# Designing a minibinder for an Alicyclobacillus pyridoxamine 5'-phosphate oxidase family protein

How does a binder cover a surface where carboxylates and greasy side chains sit next to each other? Burying nonpolar surface pays, but taking water from a charged group costs energy unless a partner replaces it. That was the problem at this site on a pyridoxamine 5'-phosphate oxidase family protein from Alicyclobacillus. No affinities were measured, and every structure and outcome here is a computed prediction.

Target sequence: MFGNLRELPDSLLTFFSGDDLSQKQHDAMMLLTVTDDLWPHAAMVSVGEVVAVDSTHMRLAMWPSTSTTHNLEQRGQATLVLVHDAKAYYIRLRVEPLASNPNARHNLRRFAATIEGIREDVAKYADLTSGIRIELKDPASVLARWQDTIEDTLEG

Starting 90-residue minibinder: QSLFERPGTTRALVRYGWELVAEAILEEFGATEVVLRTLIRQKPAFDYQLRQRKSALRDAGQLSDESFLRAVDSLGARVRAAVEAARRAQ

Computed backbone of the complex, before any changes:
Amino acid sequence: MFGNLRELPDSLLTFFSGDDLSQKQHDAMMLLTVTDDLWPHAAMVSVGEVVAVDSTHMRLAMWPSTSTTHNLEQRGQATLVLVHDAKAYYIRLRVEPLASNPNARHNLRRFAATIEGIREDVAKYADLTSGIRIELKDPASVLARWQDTIEDTLEG
Amino acid sequence: QSLFERPGTTRALVRYGWELVAEAILEEFGATEVVLRTLIRQKPAFDYQLRQRKSALRDAGQLSDESFLRAVDSLGARVRAAVEAARRAQ
Repeated sequence: MFGNLRELPDSLLTFFSGDDLSQKQHDAMMLLTVTDDLWPHAAMVSVGEVVAVDSTHMRLAMWPSTSTTHNLEQRGQATLVLVHDAKAYYIRLRVEPLASNPNARHNLRRFAATIEGIREDVAKYADLTSGIRIELKDPASVLARWQDTIEDTLEG
Repeated sequence: QSLFERPGTTRALVRYGWELVAEAILEEFGATEVVLRTLIRQKPAFDYQLRQRKSALRDAGQLSDESFLRAVDSLGARVRAAVEAARRAQ
């Protein structure tokens, strides 16, 4: 059994709500997957690509033809890593591909994810001040695409 | 005026549905800590399920103001039940 939590705490449910994307635009996270030859692979994701369905289920939207998408399709496992509210979170996901959304505005692959466990952690010798921080080069364009992506991901 | 006579996204309709449910619950039970916390935990599943209900109604040719609001009421009843249970456990 992985981690000390079985479900998303309230603060993460709010963070992965798919709402208020503008307020969340400066956070990025790592999605870790395993390659065919068993190397860890890291990709950056944002709140436009990861959304909670309930406290134990999430959905992912990933660009096709990337190493991350390949790894998800082949192995069905990922770990989402983020810092939020001064805590580190390691969220283990078992994922399955979802059927294409025929009404989708962007060509993204969708995955249904079940939370296998969550490690919530704080350092005893330091305060966590932030995770990965980003500045979008074209916020209006990216936020619009993220909003479309969330709607497309949650449909069906 | 119909919910579907104006341009709108599924997101806007789902937000409207949640607001109806949350406002009714807050009016009935008050904005106490246990009620607010329970609403936070219930919202993702409500939104997701309402999206699914709307899609199913559309695909069956049955989507209307009435059928959409019936789905809102049905899902809202589940949220209300969760709030009642949380209050009793307090």

The binder made most of its contacts through helix 3, which ran past the target's E7 and D10, across the strand residues V53 and R59, and on to the C-terminal L154, E155 and G156. Each candidate was compared with the working design, meaning the best one so far. Swaps always refer to binder residues.

## 1. R41I/S55Y/R58Y

These helix 3 swaps were predicted to impair binding. Binder R41 had formed salt bridges with target E7 and D10, while binder R58 paired with target E155, which the binder's S55 only grazed. The candidate could not be placed reliably. Removing positive charges from an acidic site was a plausible cause, though no swap could be singled out.

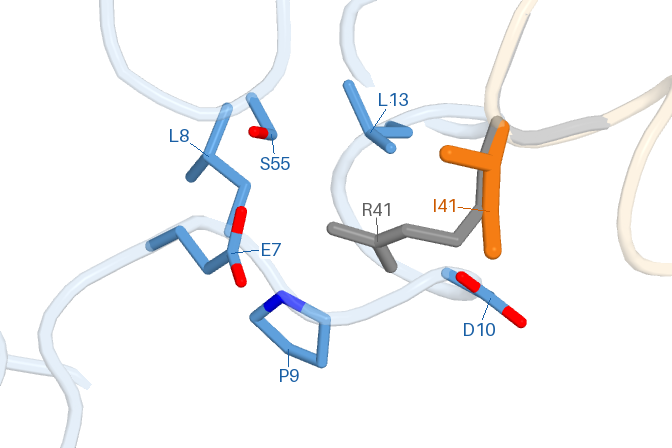
R41I overlaid on the earlier pose near target E7, L8, D10 and L13, with the old side chain gray, the new one orange and target residues blue. Only one of the repeated predictions is pictured each time, with dashes for its possible hydrogen bonds; the text follows the consensus of the predictions, so the two can differ.

## 2. Y48F

The modelled interface deteriorated with Y48F. The tyrosine, midway along helix 3, had rested against target V53 and R59 and hydrogen-bonded to R59. Phenylalanine kept the ring but dropped the hydroxyl, and the binding mode became uncertain, suggesting that the hydrogen bond mattered in this background.

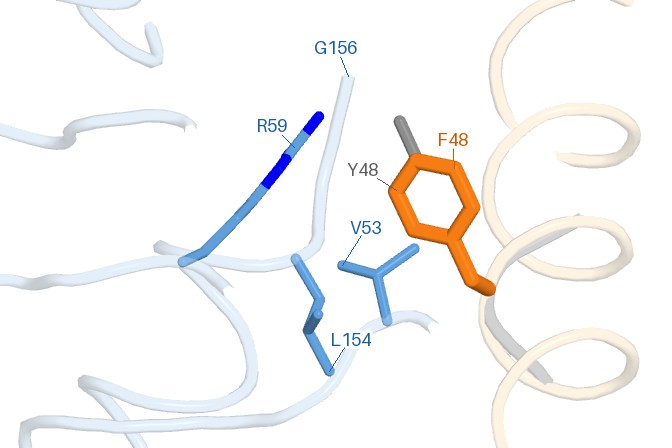
Y48F superimposed on the earlier pose beside target V53, R59 and L154.

## 3. P44E

P44E was expected to hurt. The helix 3 proline had made only glancing contact with target L13, A52, V53 and D54, and the glutamate version had no dependable pose. A carboxylate was probably a poor match for mostly nonpolar neighbours and an aspartate.

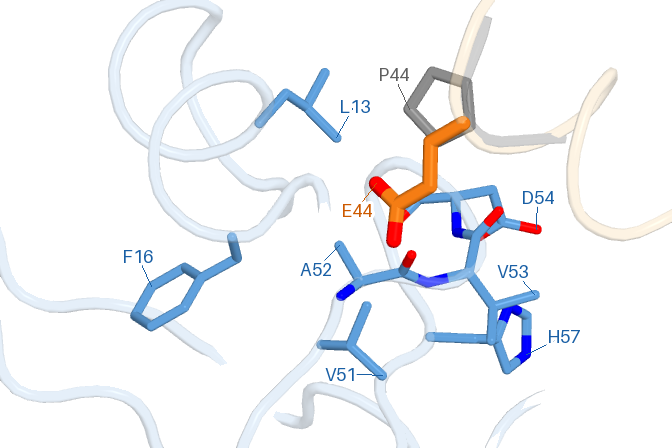
P44E on the earlier pose, among target L13, A52, V53 and D54.

## 4. Q52R

Arginine in place of Q52 was predicted to impair binding. The helix 3 glutamine had hydrogen-bonded to the backbone of target L154 and lain against G156. The new placement was too uncertain to interpret, but a longer side chain may have been unable to reproduce that fit, however suitable its charge.

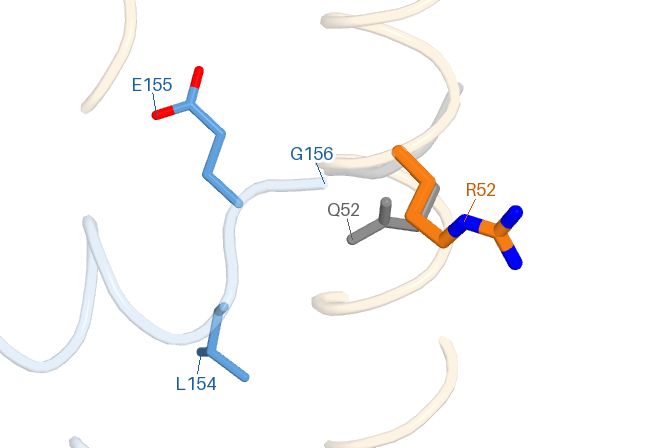
Q52R beside target L154, E155 and G156.

## 5. A45S/Y48F/R51M

With these swaps in helix 3, the modelled interface deteriorated. Binder A45 had shared a backbone hydrogen bond with target V53, Y48 had engaged target V53 and R59, and R51 had leaned on target L154. No trustworthy pose emerged. Y48F had already fared poorly alone, so little could be learned about its companions, and the starting sequence remained the working design.

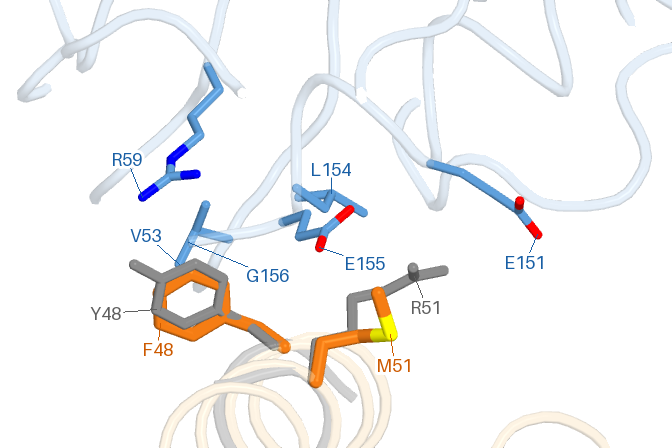
Y48F and R51M overlaid on the earlier pose near target V53, R59, E151 and L154.

## 6. P44V

P44V improved the modelled interface greatly and was carried forward. Where proline had merely brushed the surface, valine nestled against target L13, S17, A52 and V53, and binder A45 settled against target D54. Binder R41 gave up its salt bridge to target E7 and its contacts with L8 and L13.

The likely gain was a compact, branched hydrocarbon filling a largely nonpolar patch without the burial cost that glutamate would carry.

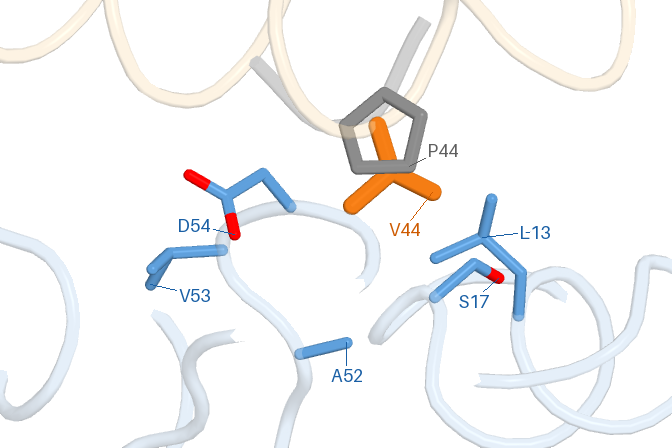
P44V among target L13, S17, A52, V53 and D54.

## 7. Y48F

Made on the V44 background, Y48F was predicted to improve binding and joined the working design. The ring lost its hydrogen bond to target R59 but stayed against V53 and R59 and now reached L154. Binder Q52 also gained a hydrogen bond to the backbone of target G156.

The same swap had been unfavorable in candidate 2. Perhaps valine anchored the helix well enough that extra nonpolar contact became worth more than the hydroxyl. A swap's value evidently depended on its neighbours.

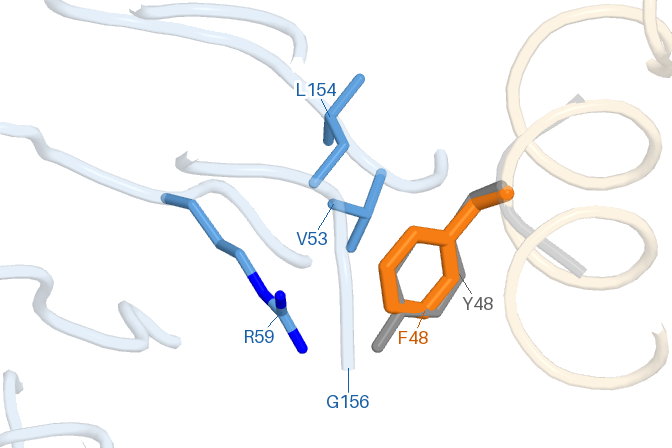
Y48F with target V53, R59, L154 and G156.

## 8. P7Y/D47N/D73E

This combination was expected to help, and all three swaps were kept. Binder positions 7 (helix 1) and 73 (helix 4) had no lasting contact with the target before or after. On helix 3, D47 had sat close to the like-charged target D19, whereas the neutral asparagine made no persistent contact. Relief of that repulsion was a reasonable explanation, although binder K43 lost its salt bridge to D19 and no candidate tested D47N alone.

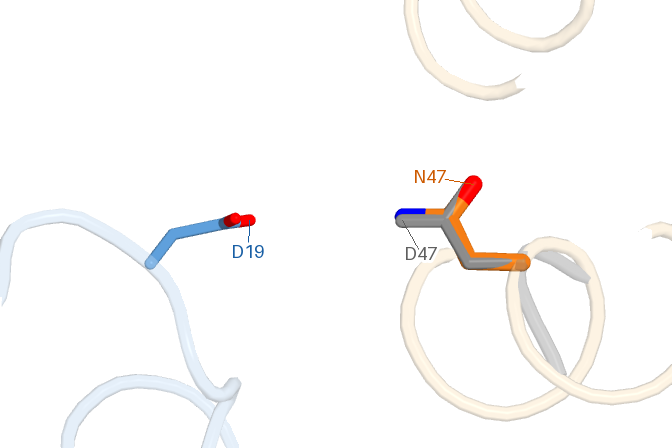
D47N near target D19.

## 9. A45S

A45S was predicted to impair binding severely. Alanine had fitted against target D54, but serine only skimmed V53 and D54. On helix 2, binder R11 lost contact with target Q147 and E151, although binder K43 regained its bridge to D19. The hydroxyl may have disturbed a close fit and shifted the binder, but the contacts did not fully explain so large an effect.

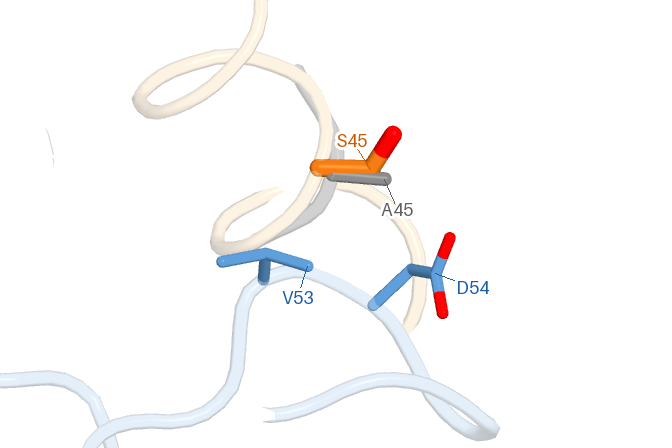
A45S next to target V53 and D54.

## 10. V44K

The modelled interface deteriorated sharply with V44K. Valine had occupied the patch formed by target L13, S17, A52 and V53, and lysine left the binder without a credible pose. With glutamate also unfavorable here, the spot seemed to reject long, charged side chains of either sign.

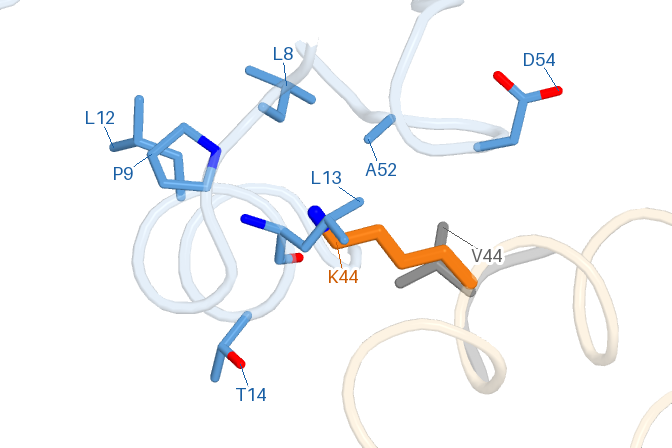
V44K laid over the earlier pose near target L13, T14, A52 and D54.

## 11. R37H/F48M/R51Y

Together, these helix 3 swaps were expected to hurt badly. Binder R37 had only grazed target D10, but F48 had covered target V53, R59 and L154. In the working design, R51 lay against target L154 and also formed a salt bridge with E151. The candidate's placement was unreliable, and losing the ring, the charge or both could have been responsible.

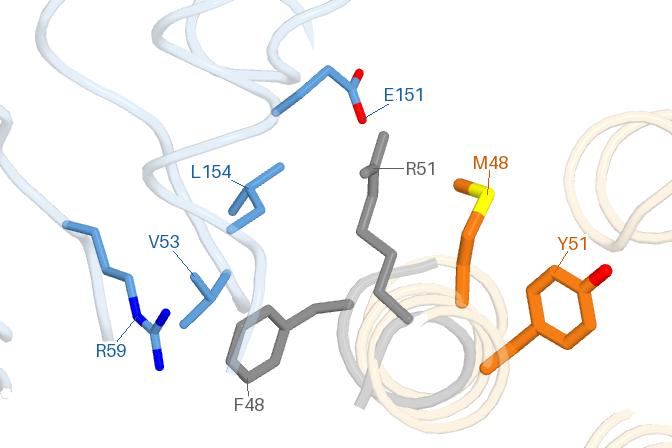
F48M and R51Y on the earlier pose, with target V53, R59, E151 and L154.

## 12. R11Y

R11Y caused a large deterioration in the modelled interface. From helix 2, arginine had lain along target Q147 and E151, while tyrosine found no stable contact. Helix 3 was affected too: V44 traded target L13 for D54, A45 lost target D54 and F48 lost target L154, though K43 paired with target D19 again. The flexible, positive arginine may have served as a brace that kept the main helix seated.

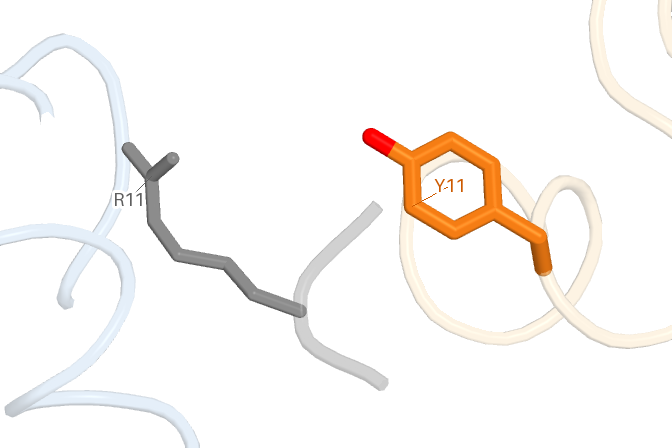
R11Y with the old binder laid onto the new pose and no target residue near enough to draw.

## 13. F48A

Trimming F48 to alanine was predicted to impair binding heavily. The methyl group still touched target V53 but reached neither R59 nor L154. Binder Q52 lost its hold on target L154 and G156, and binder R11 lost target E151. The ring appeared to span the gap between the target's strands and its C-terminal helix, supporting the surrounding contacts.

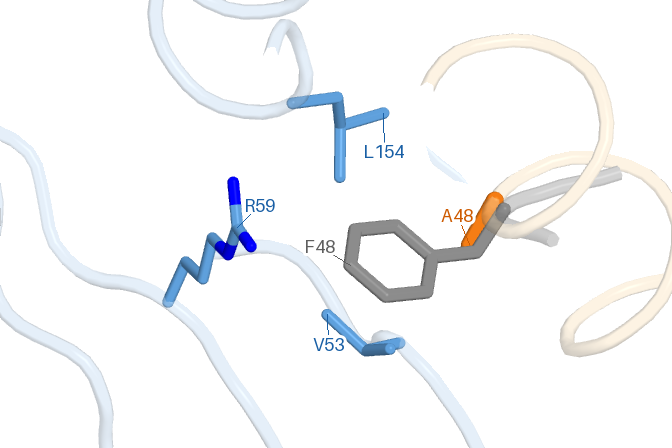
F48A facing target V53, R59 and L154.

## 14. A45Y/R51H/Q52I

The modelled interface deteriorated markedly with this set, and no convincing pose remained. Binder A45 had sat against target D54, R51 had engaged target E151 and L154, and Q52 had bonded to the L154 backbone. Tyrosine may have crowded the strand, histidine was shorter than arginine and mostly neutral, and isoleucine offered no side-chain hydrogen bond. Their effects could not be separated.

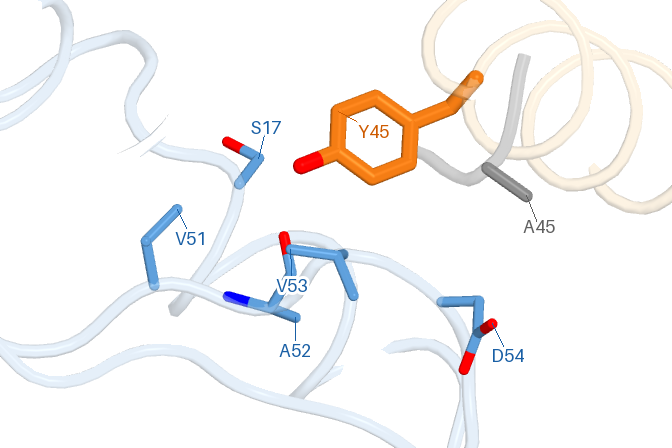
A45Y overlaid on the earlier pose near target S17, A52, V53 and D54.

## 15. R41Y/F48E/R51N

These swaps were expected to hurt substantially. In the working design, R41 again bridged to target E7 as well as D10, R51 paired with target E151, and F48 covered target V53, R59 and L154. The candidate could not be positioned with confidence. It probably suffered both from losing cations and from putting an acid beside nonpolar residues.

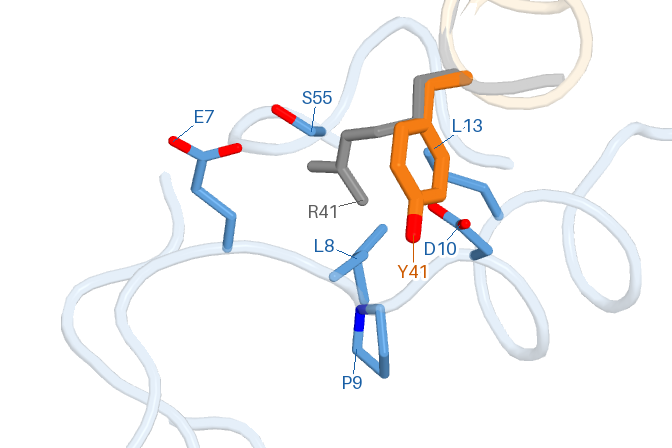
R41Y superimposed on the earlier pose near target E7, D10 and L13.

## 16. I40F/V44A/R51Q

Binding was predicted to be strongly impaired by this helix 3 trio. Binder I40 had rested on target D10, V44 had filled the patch around target L13, and R51 had paired with target E151. The new pose was doubtful. Alanine may have underfilled the patch, but the bulkier ring or the missing charge could also have contributed.

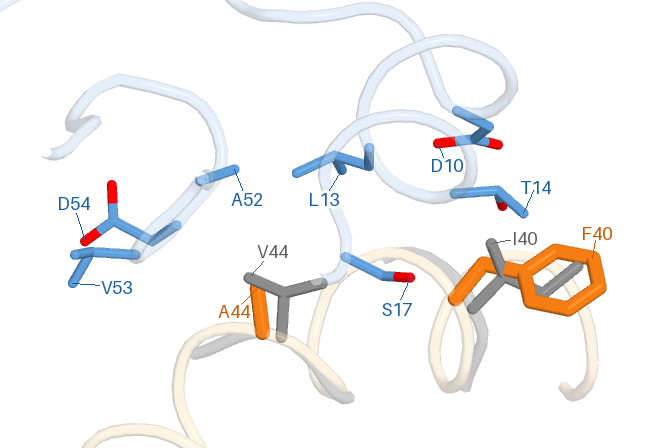
V44A and I40F with target D10, L13, S17, A52 and V53.

## 17. R58Y

With R58Y, the modelled interface deteriorated steeply. This helix 3 arginine had formed a salt bridge with target E155, whereas tyrosine kept no consistent contact. Binder R51 also lost its bridge to target E151, suggesting that the charge pair had helped secure this whole end of the interface.

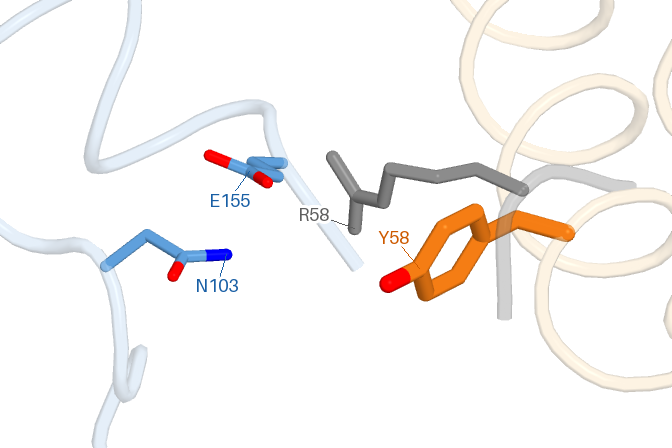
R58Y near target N103 and E155.

## What this target wants from a binder

The best design was candidate 8, carrying P7Y/P44V/D47N/Y48F/D73E. Its interface was confidently modelled, and it was predicted to bind far better than the start.

Final sequence: QSLFERYGTTRALVRYGWELVAEAILEEFGATEVVLRTLIRQKVAFNFQLRQRKSALRDAGQLSDESFLRAVESLGARVRAAVEAARRAQ

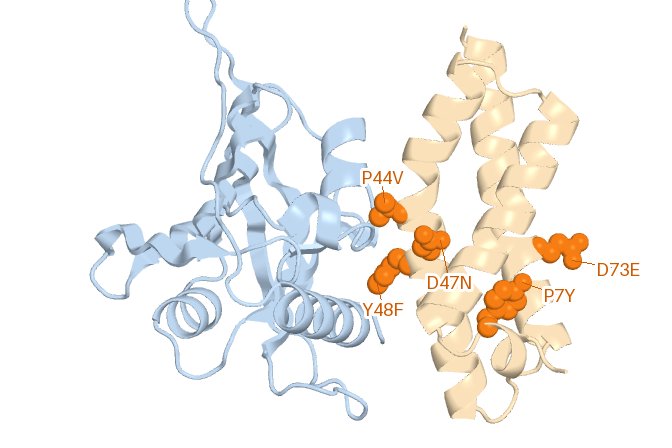
The final complex, with the target pale blue, the binder pale orange and side chains that differ from the start as orange spheres.

The predictions favored a nonpolar centre on helix 3. That meant a compact valine at binder position 44 against target L13, S17, A52 and V53, a small alanine at 45 against target D54 and, once valine was present, phenylalanine at 48 across target V53, R59 and L154.

Around that centre, they favored arginines facing the target's acids: binder R41 with E7 and D10, R51 with E151, R58 with E155, and R11 along Q147 and E151. The evidence was most direct for R11 and R58, since R41 and R51 were only changed alongside other residues. Glutamine at 52 suited the target's C-terminal backbone, and a neutral residue at 47 may have helped near target D19.

The changes to avoid, by these predictions, were either charge at 44, serine at 45, a small side chain at 48, arginine at 52 and tyrosine in place of the arginine at 11 or 58.